Side-chain changes at a nanobody interface with a bacterial protein domain

The surface covered by the binder in this study was formed mostly by helices, with adjoining loops and the edge of a strand, and it mixed charged side chains with nonpolar ones. It belonged to a bacterial gamma-butyrobetaine hydroxylase-like N-terminal domain-containing protein. The binder was a 120-residue nanobody, numbered sequentially rather than by an antibody scheme. All structures and outcomes described here were predicted by computation, and none was measured.

Target sequence: MQAKSIQRTADGIQIEWQDGHLSVYTAEYLRRACPCAVCKEVPERVTTGFLPAADFSGRKIDILKATPVGWYALQFTFSDGHETGIYSYELLRGICLCAKCRSP

Starting nanobody sequence: DVQLVESGGGLVQAGGSLGLSCAASGTISHYYLMGWYRQAPGKQREMVATSLSRGYIEYADSAKGRFTISRDNAKNTVYLQMNSLKPEDTAVYYCNYFDPYYHGHGANYWGQGTQVTVSS

Computed backbone of the complex, before any changes:
């Protein structure tokens, strides 16, 4: 899975894939889908410490920066200071909520 | 492997309500997406509502204000309450489960679907 282009939108990012598909992600969705070890291990309501205390009490979250990691992933810096997640392109395509990305 | 059992669905008049349920069983991860997609006759399957096990919820524009997704993580079950139903909501509704971290490439499962028919 490879991205053709990655562009900022008003609410997050969009990715055009090599197959021509366009995925649109909000910053909040990407933040809640963070794959880092801490975020993966903590259930929804017990996500404590920096992440939920810093940001999700009604604050809008933004993506401040997106940095390539090798040829296979992106690292985002979020407005709540969180930047530890490595989002593979396979992951990003898989968490696209459109039905085409969910097809068998 | 994950098995999905959908229930609910049926025939309802416009303005009515239906509730759908989908229970996941098998090897269930702590981090997954579960939600509802639908396919009307002659149309492509589309997202209706989806929920991340960490509490993110997204609705299609057509569902906002009328449909509510909820989940019971202890039972690995997702629910879709559909209110103010319209004939255009007529479709087969599919439950989807996706674990993006299964063996580094993800695991994607679909239910068999349940028919929702809204008469005018």
């Amino acid at each position: 899975m490879q991205a053709k282009s990655i562009q900022r939108t008003a609410d997050g990012i969009q990715i055009e894939w090599q197959d021509g598909h366009l995925s649109v992600y909000t910053a909040e969705y990407l933040r809640r889908a963070c794959p880092c070890a801490v975020c993966k291990e903590v259930p929804e309501r017990v996500t404590t410490g920096f992440l939920p205390a810093a940001d999700f009490s009604g604050r809008k979250i933004d993506i401040l920066k997106a940095t390539p990691v090798g040829w296979y992933a992106l690292q985002f810096t979020f407005s709540d200071g969180h930047e530890t997640g490595i989002y593979s392109y396979e992951l990003l395509r898989g968490i696209c909520l459109c039905a085409k990305c969910r097809s068998p | 492997d994950v098995q999905l059992v959908e229930s609910g669905g049926g025939l309802v008049q416009a303005g009515g309500s239906l509730g759908l349920s989908c229970a996941a069983s098998g090897t269930i991860s702590h981090y997954y997406l579960m939600g509802w997609y639908r396919q009307a006759p002659g149309k492509q399957r589309e997202m209706v509502a989806t929920s991340l096990s960490r509490g993110y919820i997204e609705y299609a524009d057509s569902a906002k204000g009328r449909f509510t997704i909820s989940r019971d993580n202890a039972k690995n079950t997702v629910y879709l309450q559909m209110n103010s139903l319209k004939p255009e909501d007529t479709a087969v509704y599919y439950c989807n489960y996706f674990d993006p971290y299964y063996h580094g490439h993800g695991a994607n499962y679909w239910g068999q679907g349940t028919q929702v028919t809204v008469s005018s």

Each candidate was made from the working design, the best found up to that point, and compared with it. The starting nanobody served first, although it could not be placed on the target with confidence.

The first candidate changed arginine 54 to lysine in CDR2 and phenylalanine 98 to tyrosine in CDR3, and was a poorer predicted binder. Both changes were conservative, one keeping a positive charge and the other an aromatic ring. Neither design had a reliable placement, so contacts could not explain the difference.

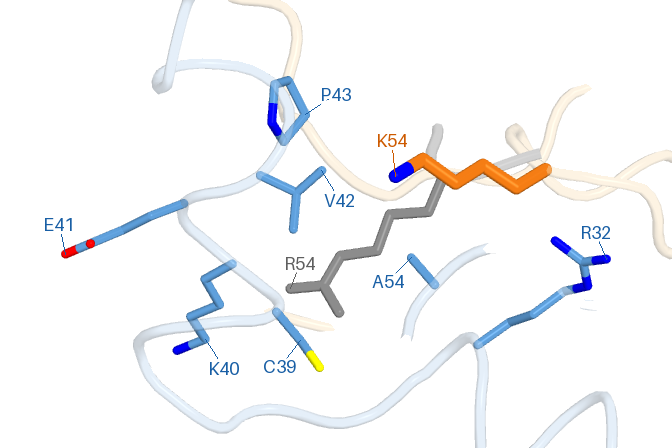
Arginine 54 to lysine near target Arg32, Cys39 and Lys40, with the old side chain gray, the new one orange and target residues blue. Here and below, any dashes link polar atoms that lie close in one sampled model; the text counts only contacts that most of the models share.

Changing proline 100 to aspartate in CDR3 weakened predicted binding. A rigid, nonpolar residue gave way to a charged one that allows more backbone movement, but with the binding position still uncertain, neither property could be blamed.

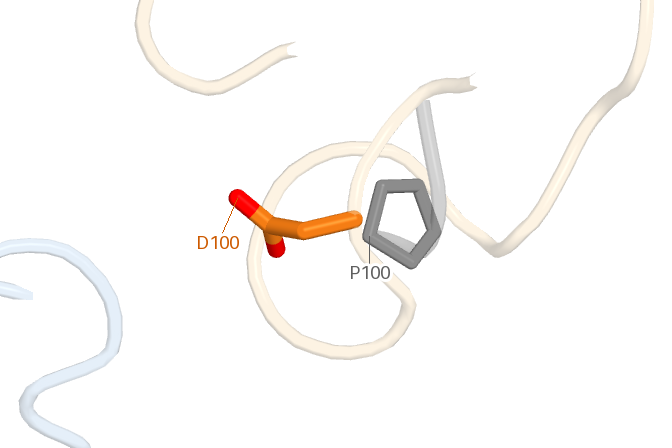
Proline 100 to aspartate, with the old binder laid onto the new pose and no target residue close enough to be drawn.

With tyrosine 56 to asparagine in CDR2 and phenylalanine 98 to glutamate, predicted binding was again weaker. Two aromatic rings were exchanged for smaller polar groups, leaving less surface to bury, though there were no dependable contacts to test that explanation.

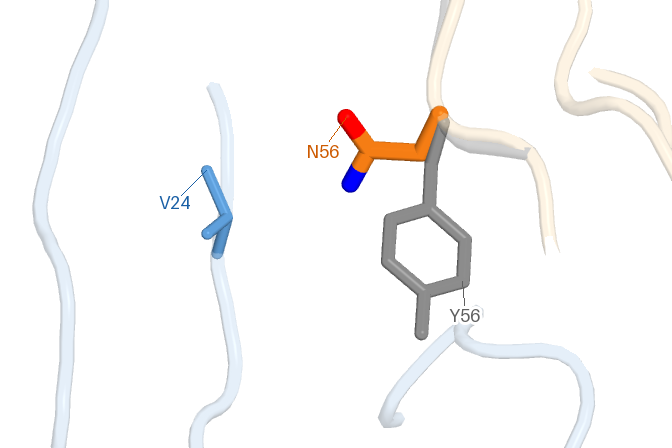
Tyrosine 56 to asparagine near target Val24, with the old binder laid onto the new pose.

Leucine 33 to arginine in CDR1, together with threonine 50 to serine in CDR2, gave a poorer predicted binder. The pair added a charge and removed a methyl group. The complex remained ill defined, and the two effects could not be separated.

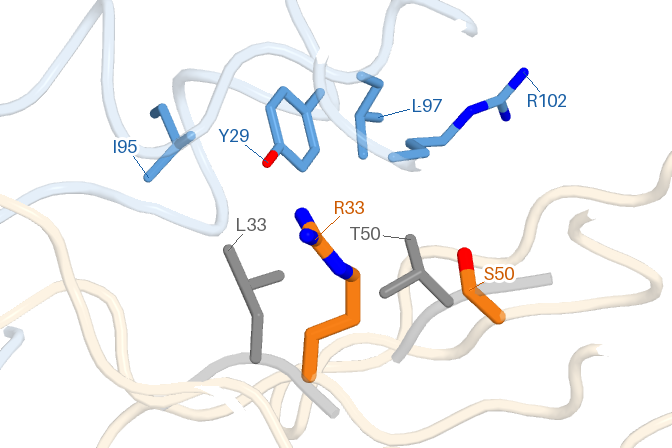
Leucine 33 to arginine and threonine 50 to serine, with target Tyr29, Ile95, Leu97 and Arg102.

Phenylalanine 98 to valine left predicted binding about the same. The position stayed hydrophobic while losing its ring, but a tie between two designs without a settled placement said little about its role in an interface. The starting sequence was retained.

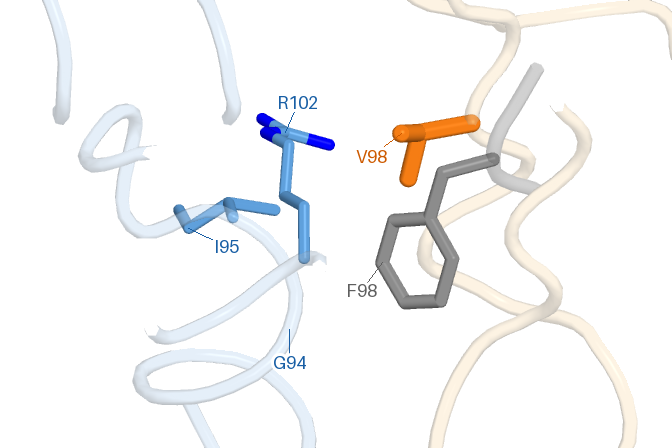
Phenylalanine 98 to valine, with target Gly94, Ile95 and Arg102.

Serine 51 to tyrosine in CDR2 produced a better predicted binder. The nanobody now had a defined position on the target, yet Tyr51 itself only grazed target Glu44, too little contact to explain the gain. The larger side chain may have helped indirectly, by shaping CDR2. This candidate became the working design.

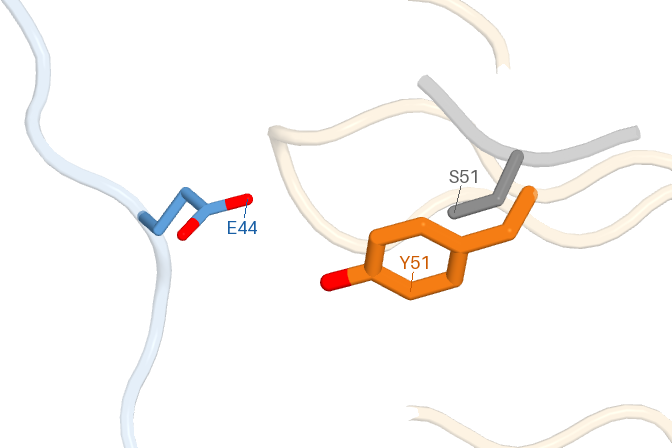
Serine 51 to tyrosine beside target Glu44.

The next candidate combined serine 53 to lysine in CDR2 with asparagine 108 to glutamate in CDR3, and its predicted binding was far weaker. Ser53 had rested against target Glu44, while Asn108 had hydrogen-bonded to the backbone of target Arg102. The new charges might seem to complement those two residues, but the placement became unreliable. Lysine may have been too long, or glutamate unable to reproduce the amide's hydrogen bond.

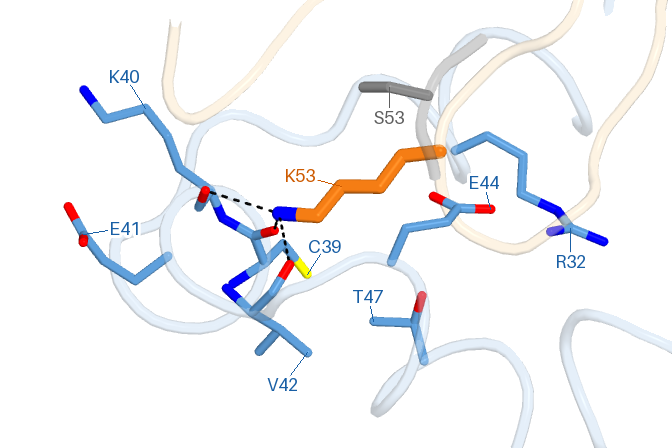
Serine 53 to lysine, with target residues including Lys40, Glu44 and Thr47.

Arginine 54 to lysine, paired with asparagine 96 to tyrosine at the base of CDR3, made a poorer predicted binder. Arg54 had hydrogen-bonded to the backbone of target Cys34, Cys39 and Lys40 and lain against Lys40, and Asn96 had hydrogen-bonded to target Arg102. The candidate could not be positioned with confidence. Lysine lacks the broad guanidinium group that lets arginine reach several backbone oxygens, although the bulk of Tyr96 could equally have been responsible.

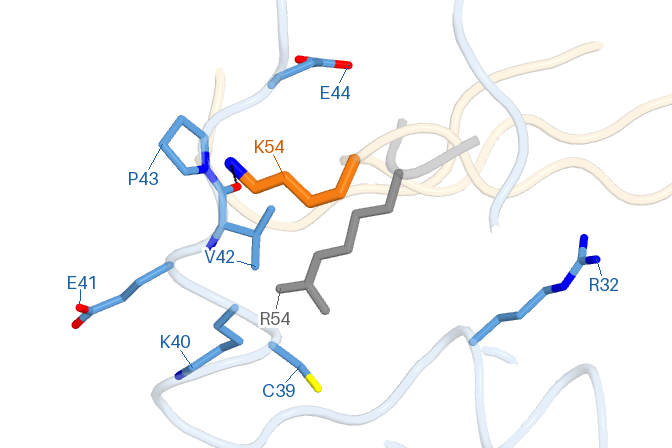
Arginine 54 to lysine, with target residues including Arg32, Cys39, Lys40 and Glu44.

When tyrosine 56 was changed to glutamate, predicted binding became far weaker. The ring had packed against target Glu28, Tyr29 and Arg32, and no dependable placement survived its removal. Glutamate probably gave up that broad contact while bringing a negative charge close to target Glu28.

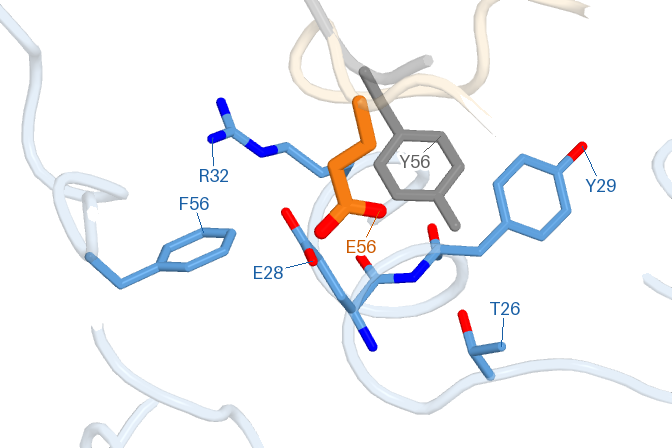
Tyrosine 56 to glutamate, laid onto the earlier design's pose, with target Thr26, Glu28, Tyr29 and Arg32.

Tyrosine 56 to isoleucine with tyrosine 101 to isoleucine in CDR3 also gave a far poorer predicted binder. Tyr56 had covered the patch just described, and Tyr101 had lain against target Pro35, Lys40 and Leu91. With short, branched side chains in place of both rings, the binding position became uncertain. This suggested that hydrophobicity alone was insufficient at one or both sites.

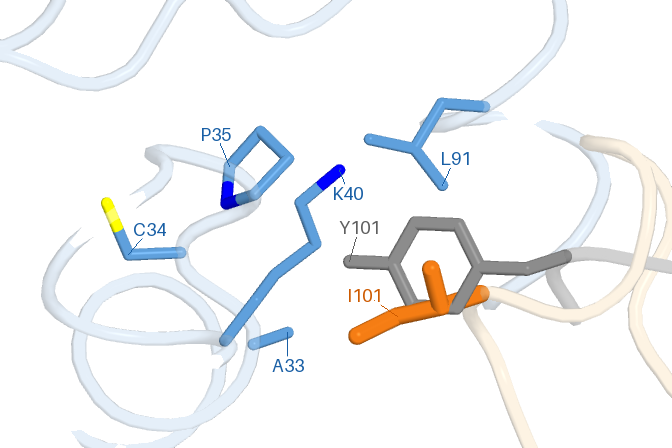
Tyrosine 101 to isoleucine, with target residues including Pro35, Lys40 and Leu91.

Tyrosine 31 to phenylalanine in CDR1 and leucine 52 to isoleucine in CDR2 together weakened predicted binding. Tyr31 had touched target Ala33, and Leu52 target Arg32. Losing a hydroxyl and moving a branch point toward the backbone were small alterations, yet the candidate had no trustworthy placement. The contacts did not reveal which mattered, and the working design still carried only Tyr51 as a change.

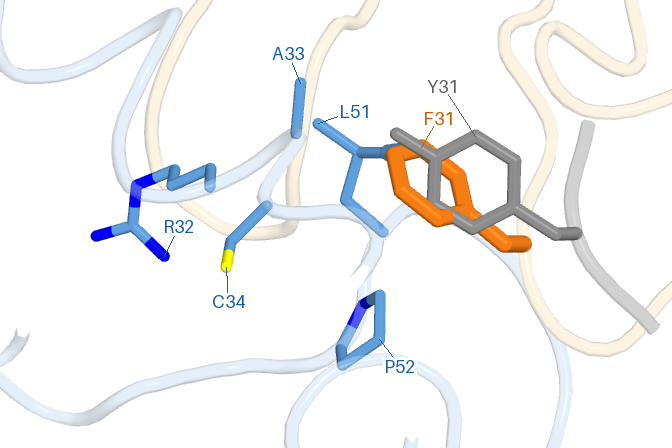
Tyrosine 31 to phenylalanine, with target residues including Arg32, Ala33 and Cys34.

Leucine 52 to phenylalanine with proline 100 to phenylalanine yielded a far better predicted binder. Where Leu52 had met only target Arg32, Phe52 also reached Tyr29 and Ala33. Phe100 kept the proline's partners, target Leu91 and Ile95. Nearby, binder Arg54 began to pack against target Arg32 as binder Tyr56 ceased to. The larger rings plausibly filled both nonpolar patches more fully, though neither was tested alone. Both were carried forward.

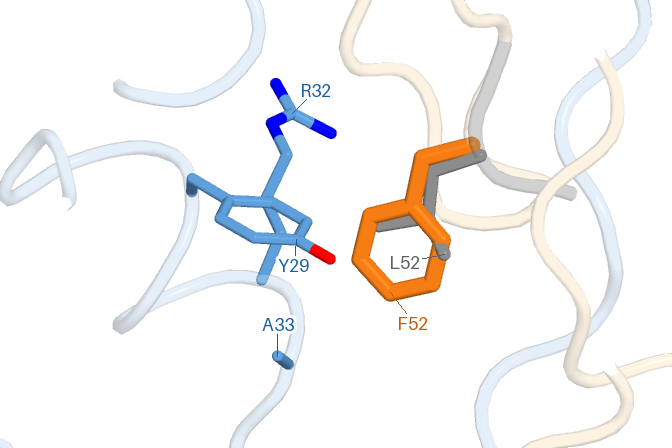
Leucine 52 to phenylalanine, with target Tyr29, Arg32 and Ala33.

Predicted binding was stronger still after tyrosine 31 to phenylalanine and tyrosine 101 to aspartate. In the working design, Tyr31 had hydrogen-bonded to the backbone of target Ala33 and Cys34, whereas Phe31 packed against Ala33 and Ile95. Asp101 gave up the tyrosine's contact with target Lys40 and found no steady partner. Binder Leu33 gained contact with target Ile95, and binder Arg54 traded its hydrogen bond to the backbone of target Cys39 for bonds to that of Arg32 and Cys34.

Closer nonpolar packing around target Ile95 may have explained the gain, but the credit could not be divided. Phe31 had earlier appeared in a poorer candidate, so its value may have depended on the accompanying changes. Both changes entered the working design.

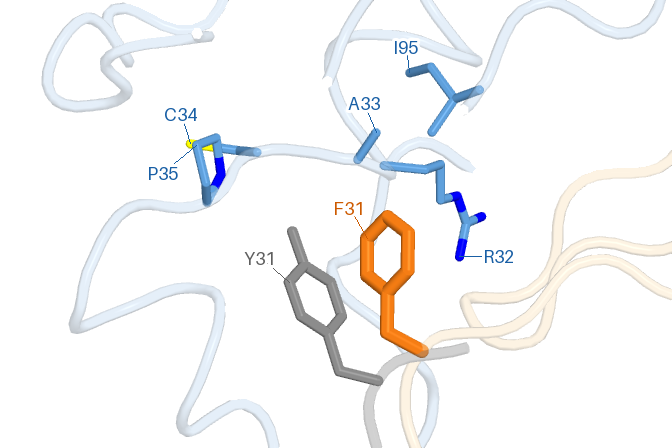
Tyrosine 31 to phenylalanine, with target residues including Ala33, Cys34 and Ile95.

Leucine 33 to arginine, made alone, left a far poorer predicted binder. Leu33 had sat among target Tyr29, Ile95 and Leu97, and with arginine the complex was no longer well defined. A long, charged side chain was probably ill suited to this hydrophobic cluster, in keeping with the earlier candidate that contained it.

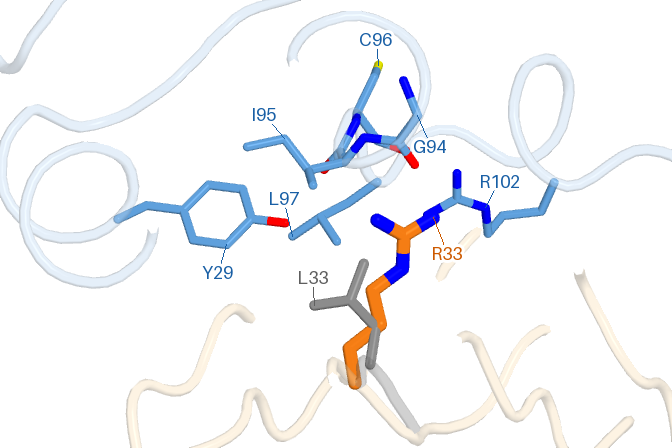
Leucine 33 to arginine, laid onto the earlier design's pose, with target residues including Tyr29, Ile95 and Leu97.

With phenylalanine 52 to asparagine and serine 53 to alanine, predicted binding was far weaker. Phe52 had spanned target Tyr29, Arg32 and Ala33, while Ser53 only brushed target Thr47. The candidate had no reliable placement. Exchanging the ring for a small amide seemed the likelier cause, although loss of the serine hydroxyl could have contributed.

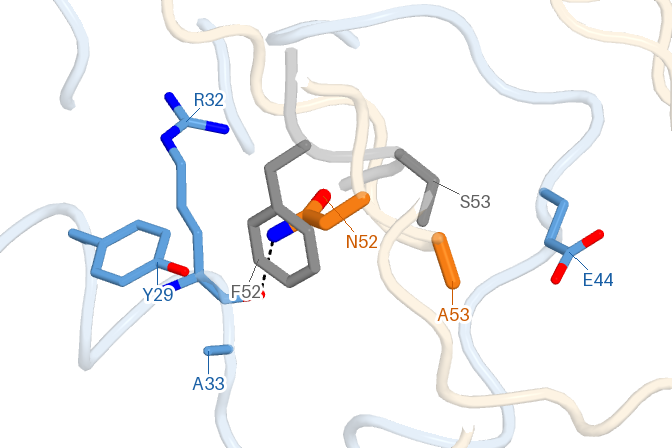
Phenylalanine 52 to asparagine and serine 53 to alanine, with target Tyr29, Arg32, Ala33 and Glu44.

Phenylalanine 52 to leucine with serine 53 to aspartate was likewise a far poorer predicted binder. The same contacts were at stake, and the binding position again became uncertain. Leucine had covered less of this patch before, but it had been compatible with a defined complex, so aspartate, a negative charge near target Glu44, may have shared the responsibility.

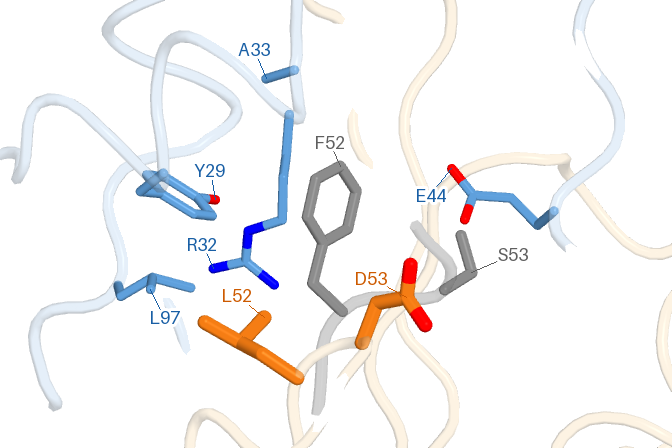
Phenylalanine 52 to leucine and serine 53 to aspartate, with target residues including Tyr29, Arg32, Ala33 and Glu44.

The best design overall therefore carried Phe31, Tyr51, Phe52, Phe100 and Asp101. It was a far better predicted binder than the starting nanobody, and its interface was modelled with confidence.

Final nanobody sequence: DVQLVESGGGLVQAGGSLGLSCAASGTISHFYLMGWYRQAPGKQREMVATYFSRGYIEYADSAKGRFTISRDNAKNTVYLQMNSLKPEDTAVYYCNYFDFDYHGHGANYWGQGTQVTVSS

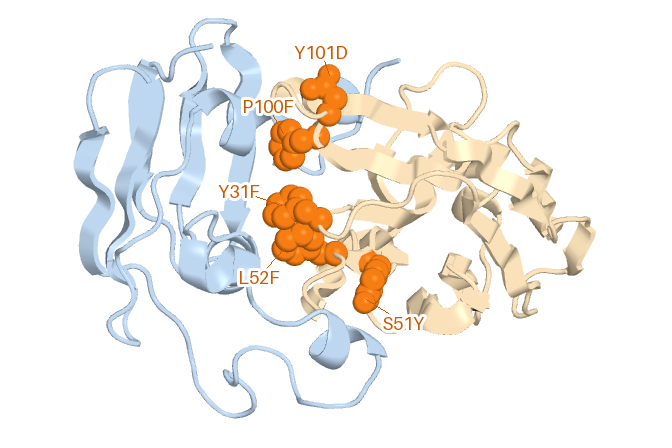
The whole final complex, with the target pale blue, the binder pale orange and the side chains that differ from the start as orange spheres.

Taken together, the predictions favored nonpolar coverage of target Tyr29, Ala33, Leu91, Ile95 and Leu97. On the binder this meant leucine at 33 and phenylalanines at 31, 52 and 100, although those three rings were each introduced with a second change. They also favored tyrosine at 56, which finally packed against target Glu28 and Tyr29 and hydrogen-bonded to Thr26, and arginine at 54 to engage the target backbone at Arg32 and Cys34. Tyrosine at 51 helped for reasons the contacts left unclear, and position 101 did not need a ring.

Around this core, binder His30 hydrogen-bonded to target Glu44, and binder Phe98 and Asn108 lay against target Arg102. Framework Tyr37 and Trp110 hydrogen-bonded to the target backbone at Leu97 and Arg102 respectively, though neither was varied. The changes most clearly disfavored were arginine at 33 and glutamate at 56. On the weaker evidence of paired changes, the predictions also argued against smaller side chains at 52, replacing the serine at 53, and giving up the asparagines at 96 and 108.